# Changing a minibinder against a putative 3-methyladenine DNA glycosylase

The target is a putative 3-methyladenine DNA glycosylase from Cyanobacteriota.

Target sequence: MLLEKAFFERPAYEVAPDLLGCTMVRRIDGIEYRGLIVETEAYDATDPACHGYRRKTKRNGAIFGAPCTAYVYLIYGIYHCVNIVTDCEDFCSAVLIRAIECDRLPSWNNPKDKPHRAGSGPGKLCRLLKIDRQLDGITLHPDFDLWLEARSPHFAEPIHQTTRIGITQGINLPWRWYLRDRPSVSRK

Starting binder sequence: MSEALREFRLFVRAVARRAGVLRERLRRAGRMSEEERQELAHVIKYPLAQSMRVLRRYSRKLSIEEMVSAVPEEERPRKRAFFERKRRRFRR

Structure prediction before any mutation:
Amino acid sequence: MLLEKAFFERPAYEVAPDLLGCTMVRRIDGIEYRGLIVETEAYDATDPACHGYRRKTKRNGAIFGAPCTAYVYLIYGIYHCVNIVTDCEDFCSAVLIRAIECDRLPSWNNPKDKPHRAGSGPGKLCRLLKIDRQLDGITLHPDFDLWLEARSPHFAEPIHQTTRIGITQGINLPWRWYLRDRPSVSRK
Amino acid sequence: MSEALREFRLFVRAVARRAGVLRERLRRAGRMSEEERQELAHVIKYPLAQSMRVLRRYSRKLSIEEMVSAVPEEERPRKRAFFERKRRRFRR
Repeated sequence: MLLEKAFFERPAYEVAPDLLGCTMVRRIDGIEYRGLIVETEAYDATDPACHGYRRKTKRNGAIFGAPCTAYVYLIYGIYHCVNIVTDCEDFCSAVLIRAIECDRLPSWNNPKDKPHRAGSGPGKLCRLLKIDRQLDGITLHPDFDLWLEARSPHFAEPIHQTTRIGITQGINLPWRWYLRDRPSVSRK
Repeated sequence: MSEALREFRLFVRAVARRAGVLRERLRRAGRMSEEERQELAHVIKYPLAQSMRVLRRYSRKLSIEEMVSAVPEEERPRKRAFFERKRRRFRR
């Protein structure tokens, strides 16, 4: 079942754990590639690690968009990160997707990665699903070839909550969640 | 309910949540590091400036009554005066 705008109309720290076990779907040349979301982080306007913390710029405009909008940026000149905007328009609030688990890997996957590690990291999953700046600002919907689908109503996997990775400010916020028993989590 | 009103209701709830975070941080101010104090100062200034831009936009789309309906009943008299004051200010 498609996750629609109403699902994202909540603070990032509520959406982030609720996205665990949901499916990220990417359509490329008519083929759907599916990744189970196993690790997420939350960011919002009260957090100095959030890209819109100081002000809206040309580069971060999408994080101020409507809920259910993709915010995609390039980091270190080579890696993309995909975030899902939450809460309300004009307030920065977003969930970073940090890791996915794919049962069926695309043909362009790096064969040196173990299959369960292909999507283990925000940059790796974007490379795996060919997510780049062209998707920045889209609504997450099948019409735009990137969307999210609800998790099973029987979902019962244990969730671990902890601090975030790779930031130098706001380091004490416990705004990272992951499926405890999934090997695809980027770092436990 | 119009899309603009629905969006405004979400905005009002988001502002209220962030005000609650701010209130709690102010209660703890004497135990905060300098870095945390700087973050608190930003949390006060940034949401306020953003809130004014959003209020200006919705003030053009919604009546005072519609805006007041988005606020909890016990706060409506105070917020009515606030929205009326800001609307007059936005017209300058």

All structures and outcomes here are computed predictions, unverified by measurement.

## E7K

Is E7K beneficial, detrimental or neutral? It is predicted to be beneficial. The starting binder has no reliable placement on the target, whereas this variant docks with Lys7, in helix 1, forming a salt bridge to target Glu89. Reversing the charge probably turns repulsion into attraction. E7K becomes the baseline.

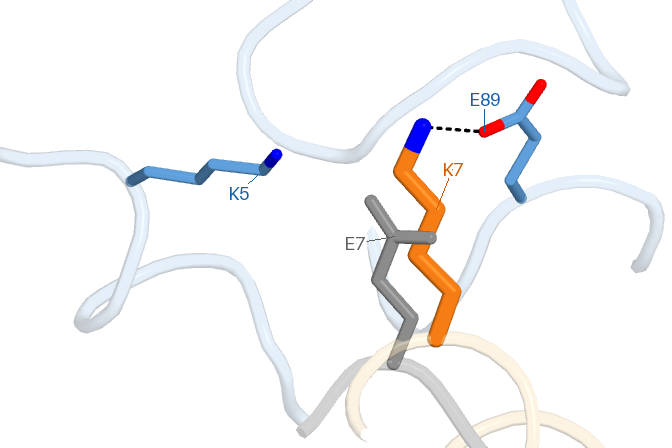
E7K, with the old side chain in gray, the new one in orange, and target Lys5 and Glu89 in blue. Throughout, dashed lines are the polar contacts of just the one model drawn; only those that persist from model to model count as bonds in the text.

## E3Y and F11I

Does the variant with E3Y and F11I bind more tightly than the baseline? No; predicted binding is far weaker, with no dependable docking. In the baseline's helix 1, Glu3 makes no lasting target contact, while Phe11 rests against target Cys88 and Asp90. Losing that ring is the likelier cause, though the two changes are not separated.

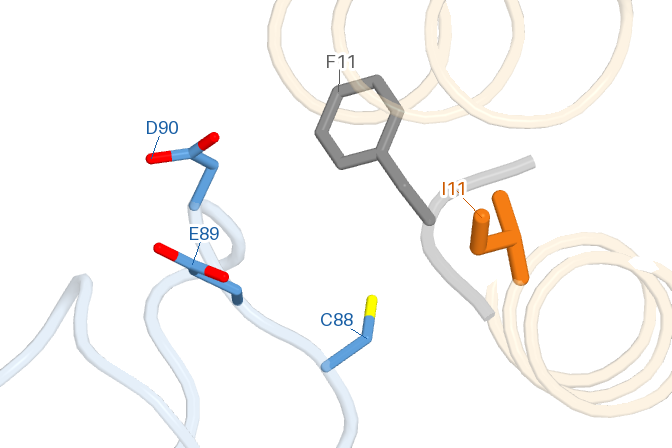
F11I with target Cys88, Glu89 and Asp90.

## L10R and E39V

Do L10R and E39V make the binder stick better? No, they make modelled binding much worse and leave its position uncertain. Binder Leu10 normally lies against target Glu9, and Glu39, in the binder's helix 2, hydrogen-bonds to target Tyr53. Arginine puts charge into a packing position and valine cannot make that bond, so either could contribute.

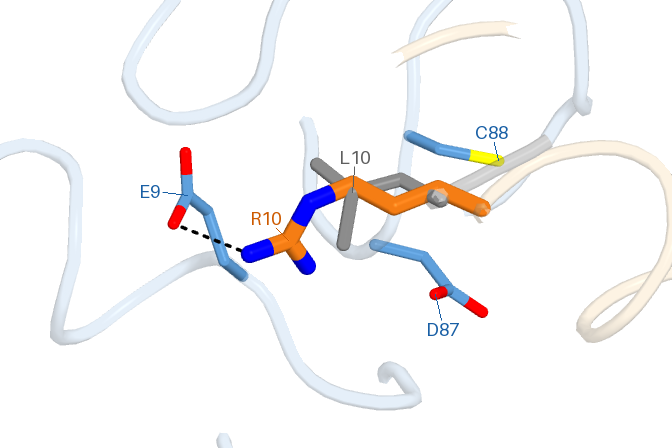
L10R with target Glu9, Asp87 and Cys88.

## F11Y

How does F11Y look for binding? Very poor: predicted binding deteriorates sharply, and no convincing complex forms. Tyrosine adds only a hydroxyl to the ring that meets target Cys88 and Asp90. The site may lack room for it, or may bury it without a hydrogen-bond partner.

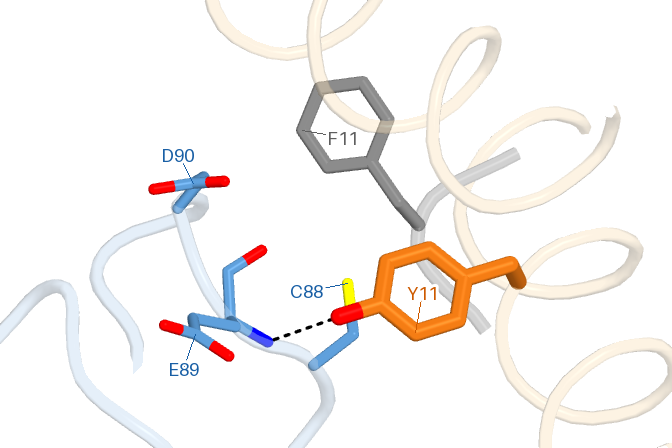
F11Y with target Cys88, Glu89 and Asp90.

## V43R and Y58F

Do V43R and Y58F tend to improve or spoil binding? They are predicted to spoil it badly, leaving no trustworthy placement. In the baseline's helix 2, Val43 sits against target Tyr53, while Tyr58 only grazes target Asp90. A long, charged arginine in a compact packing site seems the greater disturbance, but neither change is tested alone.

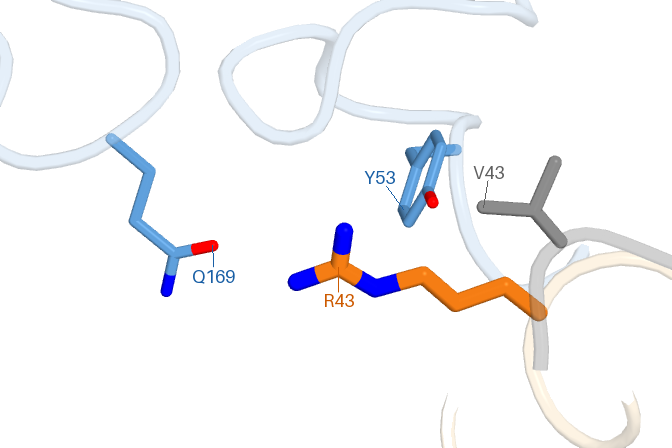
V43R with target Tyr53 and Gln169.

## R25P and H42R

Which word suits R25P with H42R: beneficial, detrimental or neutral? Detrimental, by prediction. Binder Arg25 hydrogen-bonds to the backbone of target Thr46; proline loses that link and may distort helix 1. In helix 2, His42 leans on target Arg54, whereas Arg42 brings a like charge close to it, despite making a backbone hydrogen bond to target Tyr53.

Elsewhere, binder Arg18 trades its hold on target Ala45 for salt bridges to target Asp44 and Asp87, and binder Val21 leaves target Thr46. The new salt bridges apparently do not offset the losses.

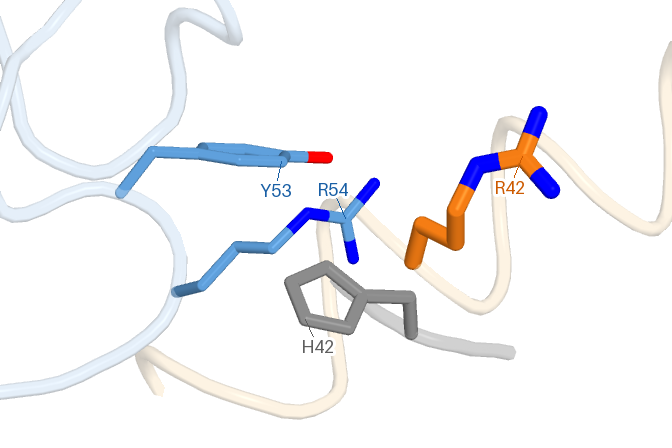
H42R with target Tyr53 and Arg54.

## R6D and H42W

With R6D and H42W, does the binder hold the target more tightly? No; computed binding is much weaker, and docking becomes unreliable. Binder Arg6, early in helix 1, forms a salt bridge with target Glu9, which aspartate would be expected to repel. Tryptophan may also be too bulky where binder His42 meets target Arg54.

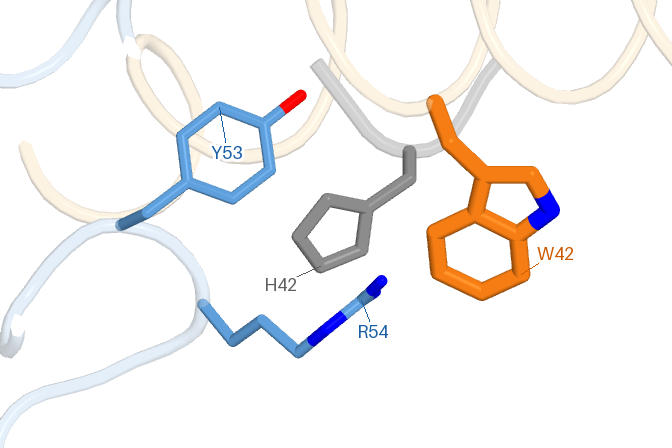
H42W, laid onto the baseline's pose, with target Tyr53 and Arg54.

## L10R and V43R

Would you expect L10R and V43R together to help the binder stick? They make predicted binding far worse, with no settled placement. Binder Leu10 and Val43 offer nonpolar surfaces to target Glu9 and Tyr53, respectively. Every pairing containing either arginine fares badly, suggesting that these sites prefer uncharged packing, although neither change is isolated.

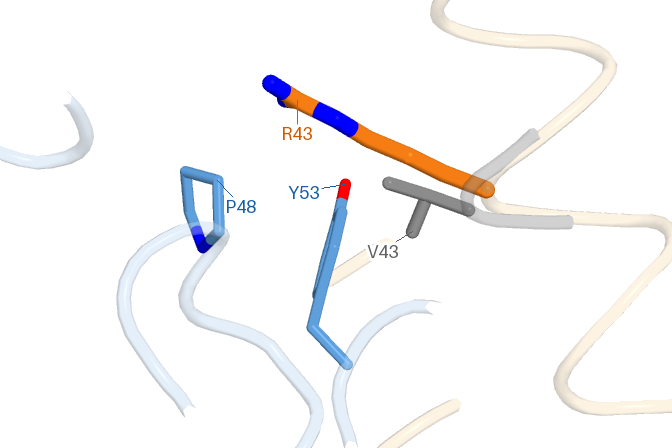
V43R, laid onto the baseline's pose, with target Pro48 and Tyr53.

## F11K

What is the outlook for F11K? Very poor; modelled binding falls steeply, and the binder's position is unresolved. Lysine might seem a natural partner for target Asp90, but a flexible, charged chain probably cannot replace the flat face that binder Phe11 presents to that residue and target Cys88.

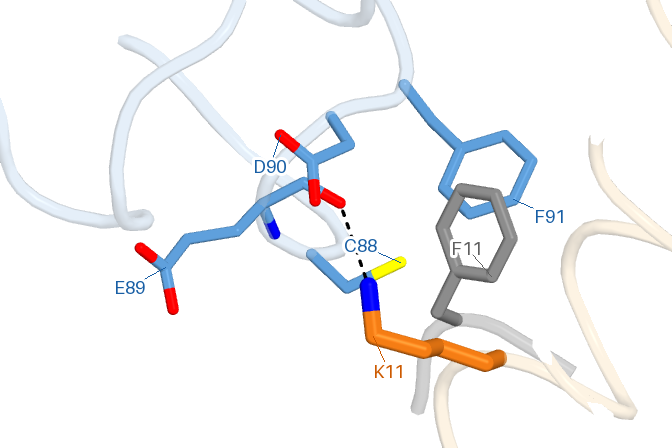
F11K with target Cys88, Glu89, Asp90 and Phe91.

## F11Y and R17Q

Does combining F11Y with R17Q improve binding or spoil it? It spoils predicted binding severely, giving no credible docking. Binder Arg17, in helix 1, touches target Pro11 and forms a salt bridge with target Asp87 that neutral glutamine cannot keep. Since F11Y alone is already very damaging, the effect of R17Q remains unknown.

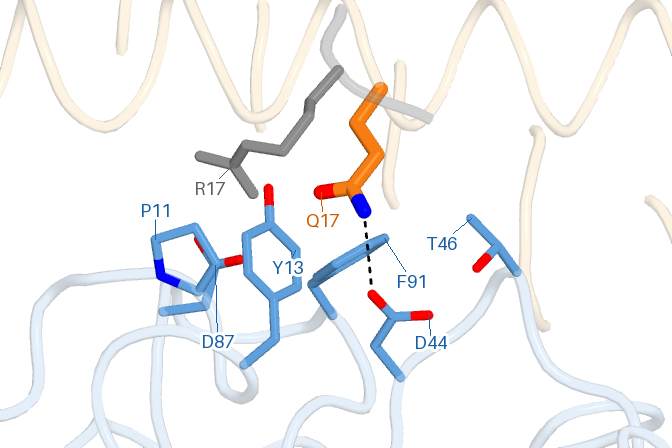
R17Q with target Pro11, Tyr13, Asp44 and Asp87.

## F11K and E39M

Would you call F11K plus E39M beneficial, detrimental or neutral? Strongly detrimental in the model, which finds no firm placement. The binder gives up both Phe11's ring and the Glu39 carboxylate that hydrogen-bonds to target Tyr53. F11K alone could explain the result, and methionine does not rescue it.

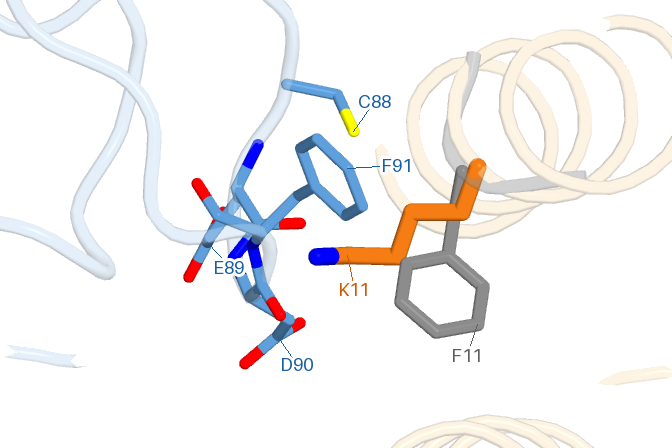
F11K, laid onto the baseline's pose, with target Cys88, Glu89, Asp90 and Phe91.

## Y46E

Does the Y46E variant bind more tightly than the baseline? No; binding is predicted to be weaker. Binder Tyr46, in helix 2, lies against target Arg54 and Arg55, which glutamate hardly reaches. Broad aromatic contact appears to serve these arginines better than an opposite charge does. A new hydrogen bond from binder Arg25 to target Tyr53 does not make up the difference.

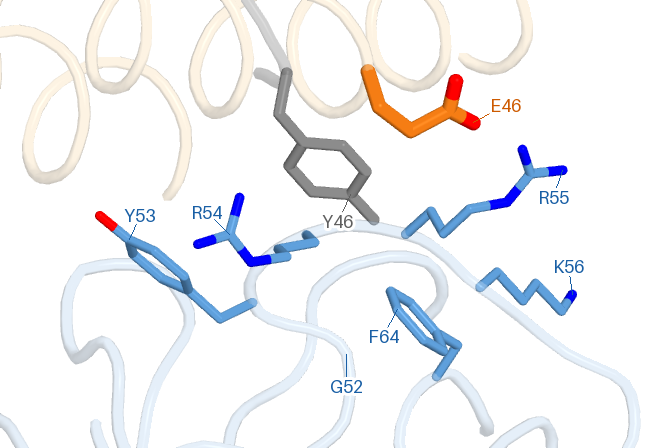
Y46E with target Tyr53, Arg54, Arg55 and Lys56.

## R6K and F11G

Does the binder stick better with R6K and F11G? No, computed binding is far worse, with no well-defined complex. Lysine keeps the positive charge that pairs with target Glu9. Glycine, however, removes binder Phe11's side chain entirely and can loosen a helix, making it the likelier cause.

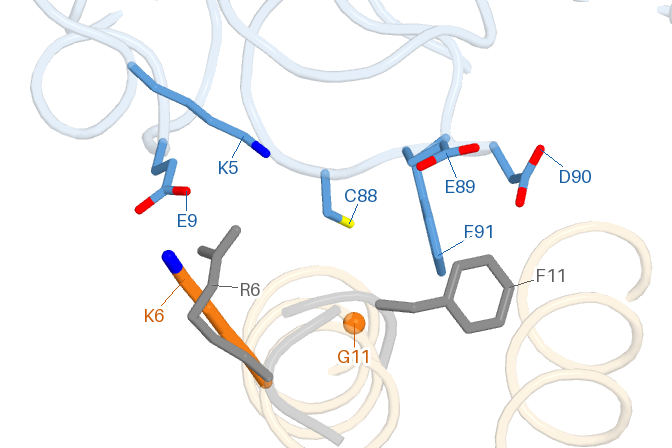
F11G and R6K with target Glu9, Cys88, Asp90 and Phe91.

## R6V

How does binding fare with R6V? Poorly; it is predicted to deteriorate, and the docking is uncertain. Short, nonpolar valine cannot reproduce the salt bridge from binder Arg6 to target Glu9. This single change suggests that the position needs a polar side chain able to reach that carboxylate.

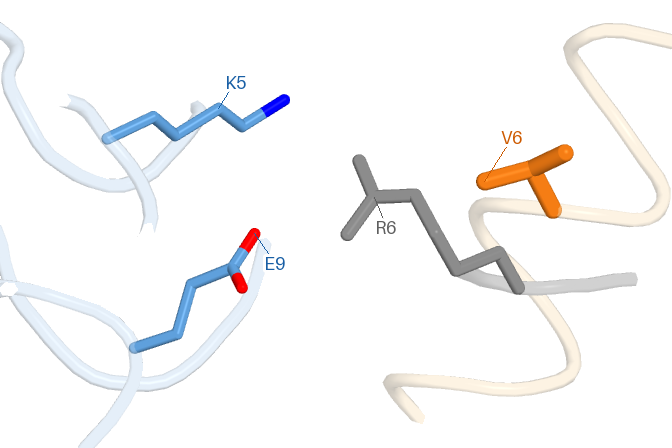
R6V with target Lys5 and Glu9.

## R6H and R18K

Are R6H and R18K likely to improve or spoil binding? They are predicted to improve it. Binder His6 replaces the salt bridge to target Glu9 with a hydrogen bond and packing. Further along helix 1, Lys18 keeps arginine's contact with target Ala45, Thr46 and Phe91, but loses its hydrogen bond to the Ala45 backbone.

These contacts do not clearly explain the gain or show which change supplies it. Both join E7K in the baseline.

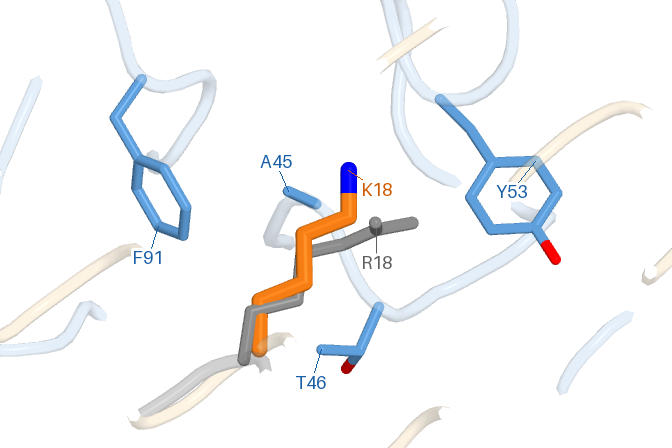
R18K with target Ala45, Thr46, Tyr53 and Phe91.

## P47F and R57K

Are P47F and R57K together beneficial, detrimental or neutral? Highly beneficial, by prediction. Binder Pro47 has no consistent target contact, whereas Phe47 meets target Phe91; removing proline may also steady helix 2. Binder Arg57 pairs with target Asp90, while Lys57 forms salt bridges with both target Glu89 and Asp90.

The binder also shifts. Its Lys7, Phe11 and Ala14 gain packing against target Glu89, Phe91 and Cys88, respectively. Its Glu3 loses a salt bridge to target Lys5, and its His6 and Leu10 lose packing against target Glu9 and Cys88, respectively. Better enclosure of target Phe91 is a plausible explanation, but the credit belongs to the pair. Both changes enter the baseline.

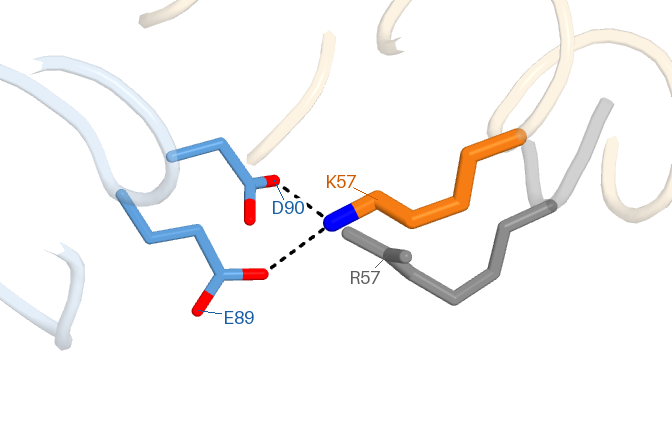
R57K with target Glu89 and Asp90.

## S51W

Does S51W give tighter binding than the baseline? No, predicted binding is essentially unchanged. Serine and tryptophan alike only brush target Phe91 from helix 2. Binder Phe11, Lys18 and Glu39 gain contacts with target Cys88, Phe91 and Gly170, respectively. Meanwhile, binder Gln50 loses its hydrogen bond to the backbone of target Asp90, and binder Val54 leaves target Phe91. These effects may cancel, and S51W is not kept.

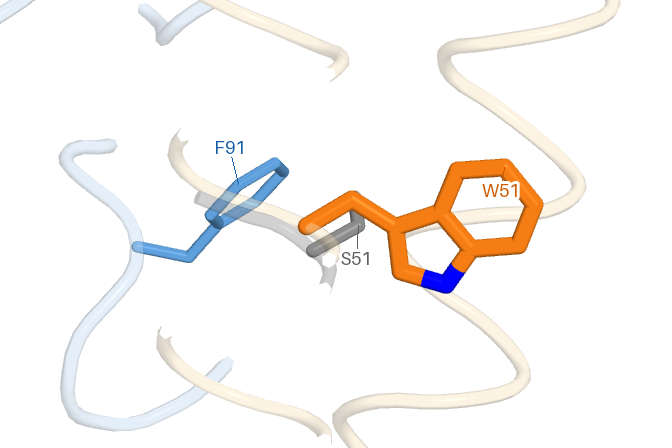
S51W with target Phe91.

## R25L and E39N

In your view, do R25L and E39N make the binder stick better? Modelled binding stays roughly where it was. Binder Arg25 hydrogen-bonds to target Thr46 and lies against it and target Leu173, whereas leucine only skims Thr46. Binder Asn39 keeps glutamate's contact with target Pro48 but not Gln169.

Other gains may compensate: binder Arg17 forms a salt bridge with target Asp87, binder Lys18 meets target Phe91, and binder Tyr58 hydrogen-bonds to target Glu89. The baseline stays unchanged.

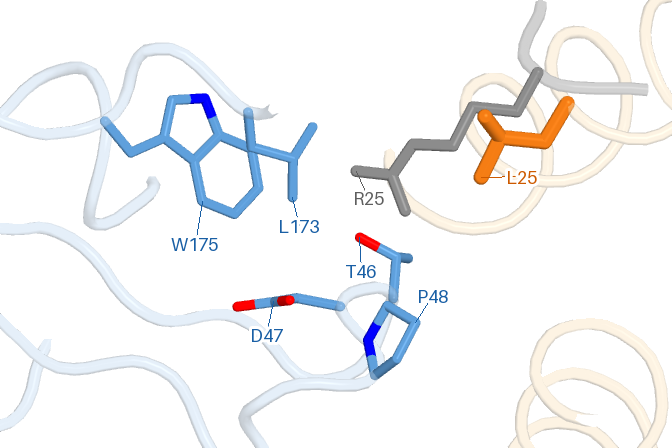
R25L with target Thr46, Pro48 and Leu173.

## R6H, E7K, R18K, P47F and R57K together

The best design carries these changes. It ranks far above the start and has a confidently predicted interface.

Final binder sequence: MSEALHKFRLFVRAVARKAGVLRERLRRAGRMSEEERQELAHVIKYFLAQSMRVLRKYSRKLSIEEMVSAVPEEERPRKRAFFERKRRRFRR

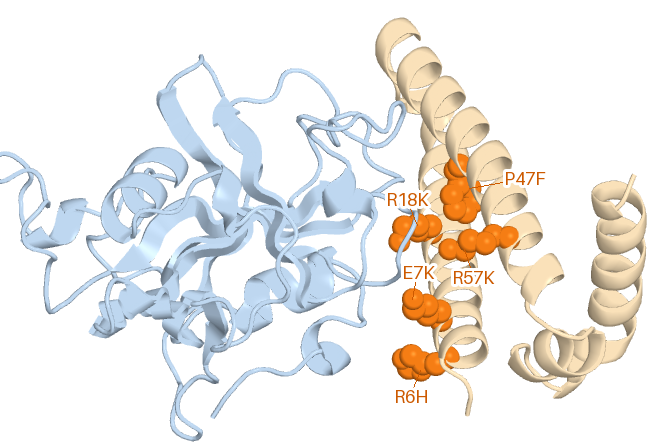
The final complex, with the target in pale blue, the binder in pale orange and side chains that differ from the start as orange spheres.

## What this target wants from a binder

The predictions favor positive charge facing target Glu89 and Asp90, supplied by binder Lys7 and Lys57, though only Lys7 is tested alone. Beside these, they favor nonpolar packing around target Phe91, from binder Phe11, Val15, Phe47 and Val54. Phe11 looks especially demanding, since even tyrosine fares badly there.

Binder position 6 appears to need a polar partner for target Glu9, such as histidine, and position 46 prefers tyrosine to glutamate against target Arg54. Binder Lys18 lies along target Asp44 to Thr46 and pairs with target Asp87, while binder Leu10 and Val43 provide uncharged packing. Binder positions 25, 39 and 51 seem more forgiving.

The predictions argue against replacing binder Phe11, or using valine at 6 or glutamate at 7 or 46. Less certainly, because these changes come only in pairs, they disfavor arginine at 10 or 43, proline at 25, and arginine or tryptophan at 42. Complementary charge appears to help where it adds to the packing, but not where it replaces a well-seated aromatic ring.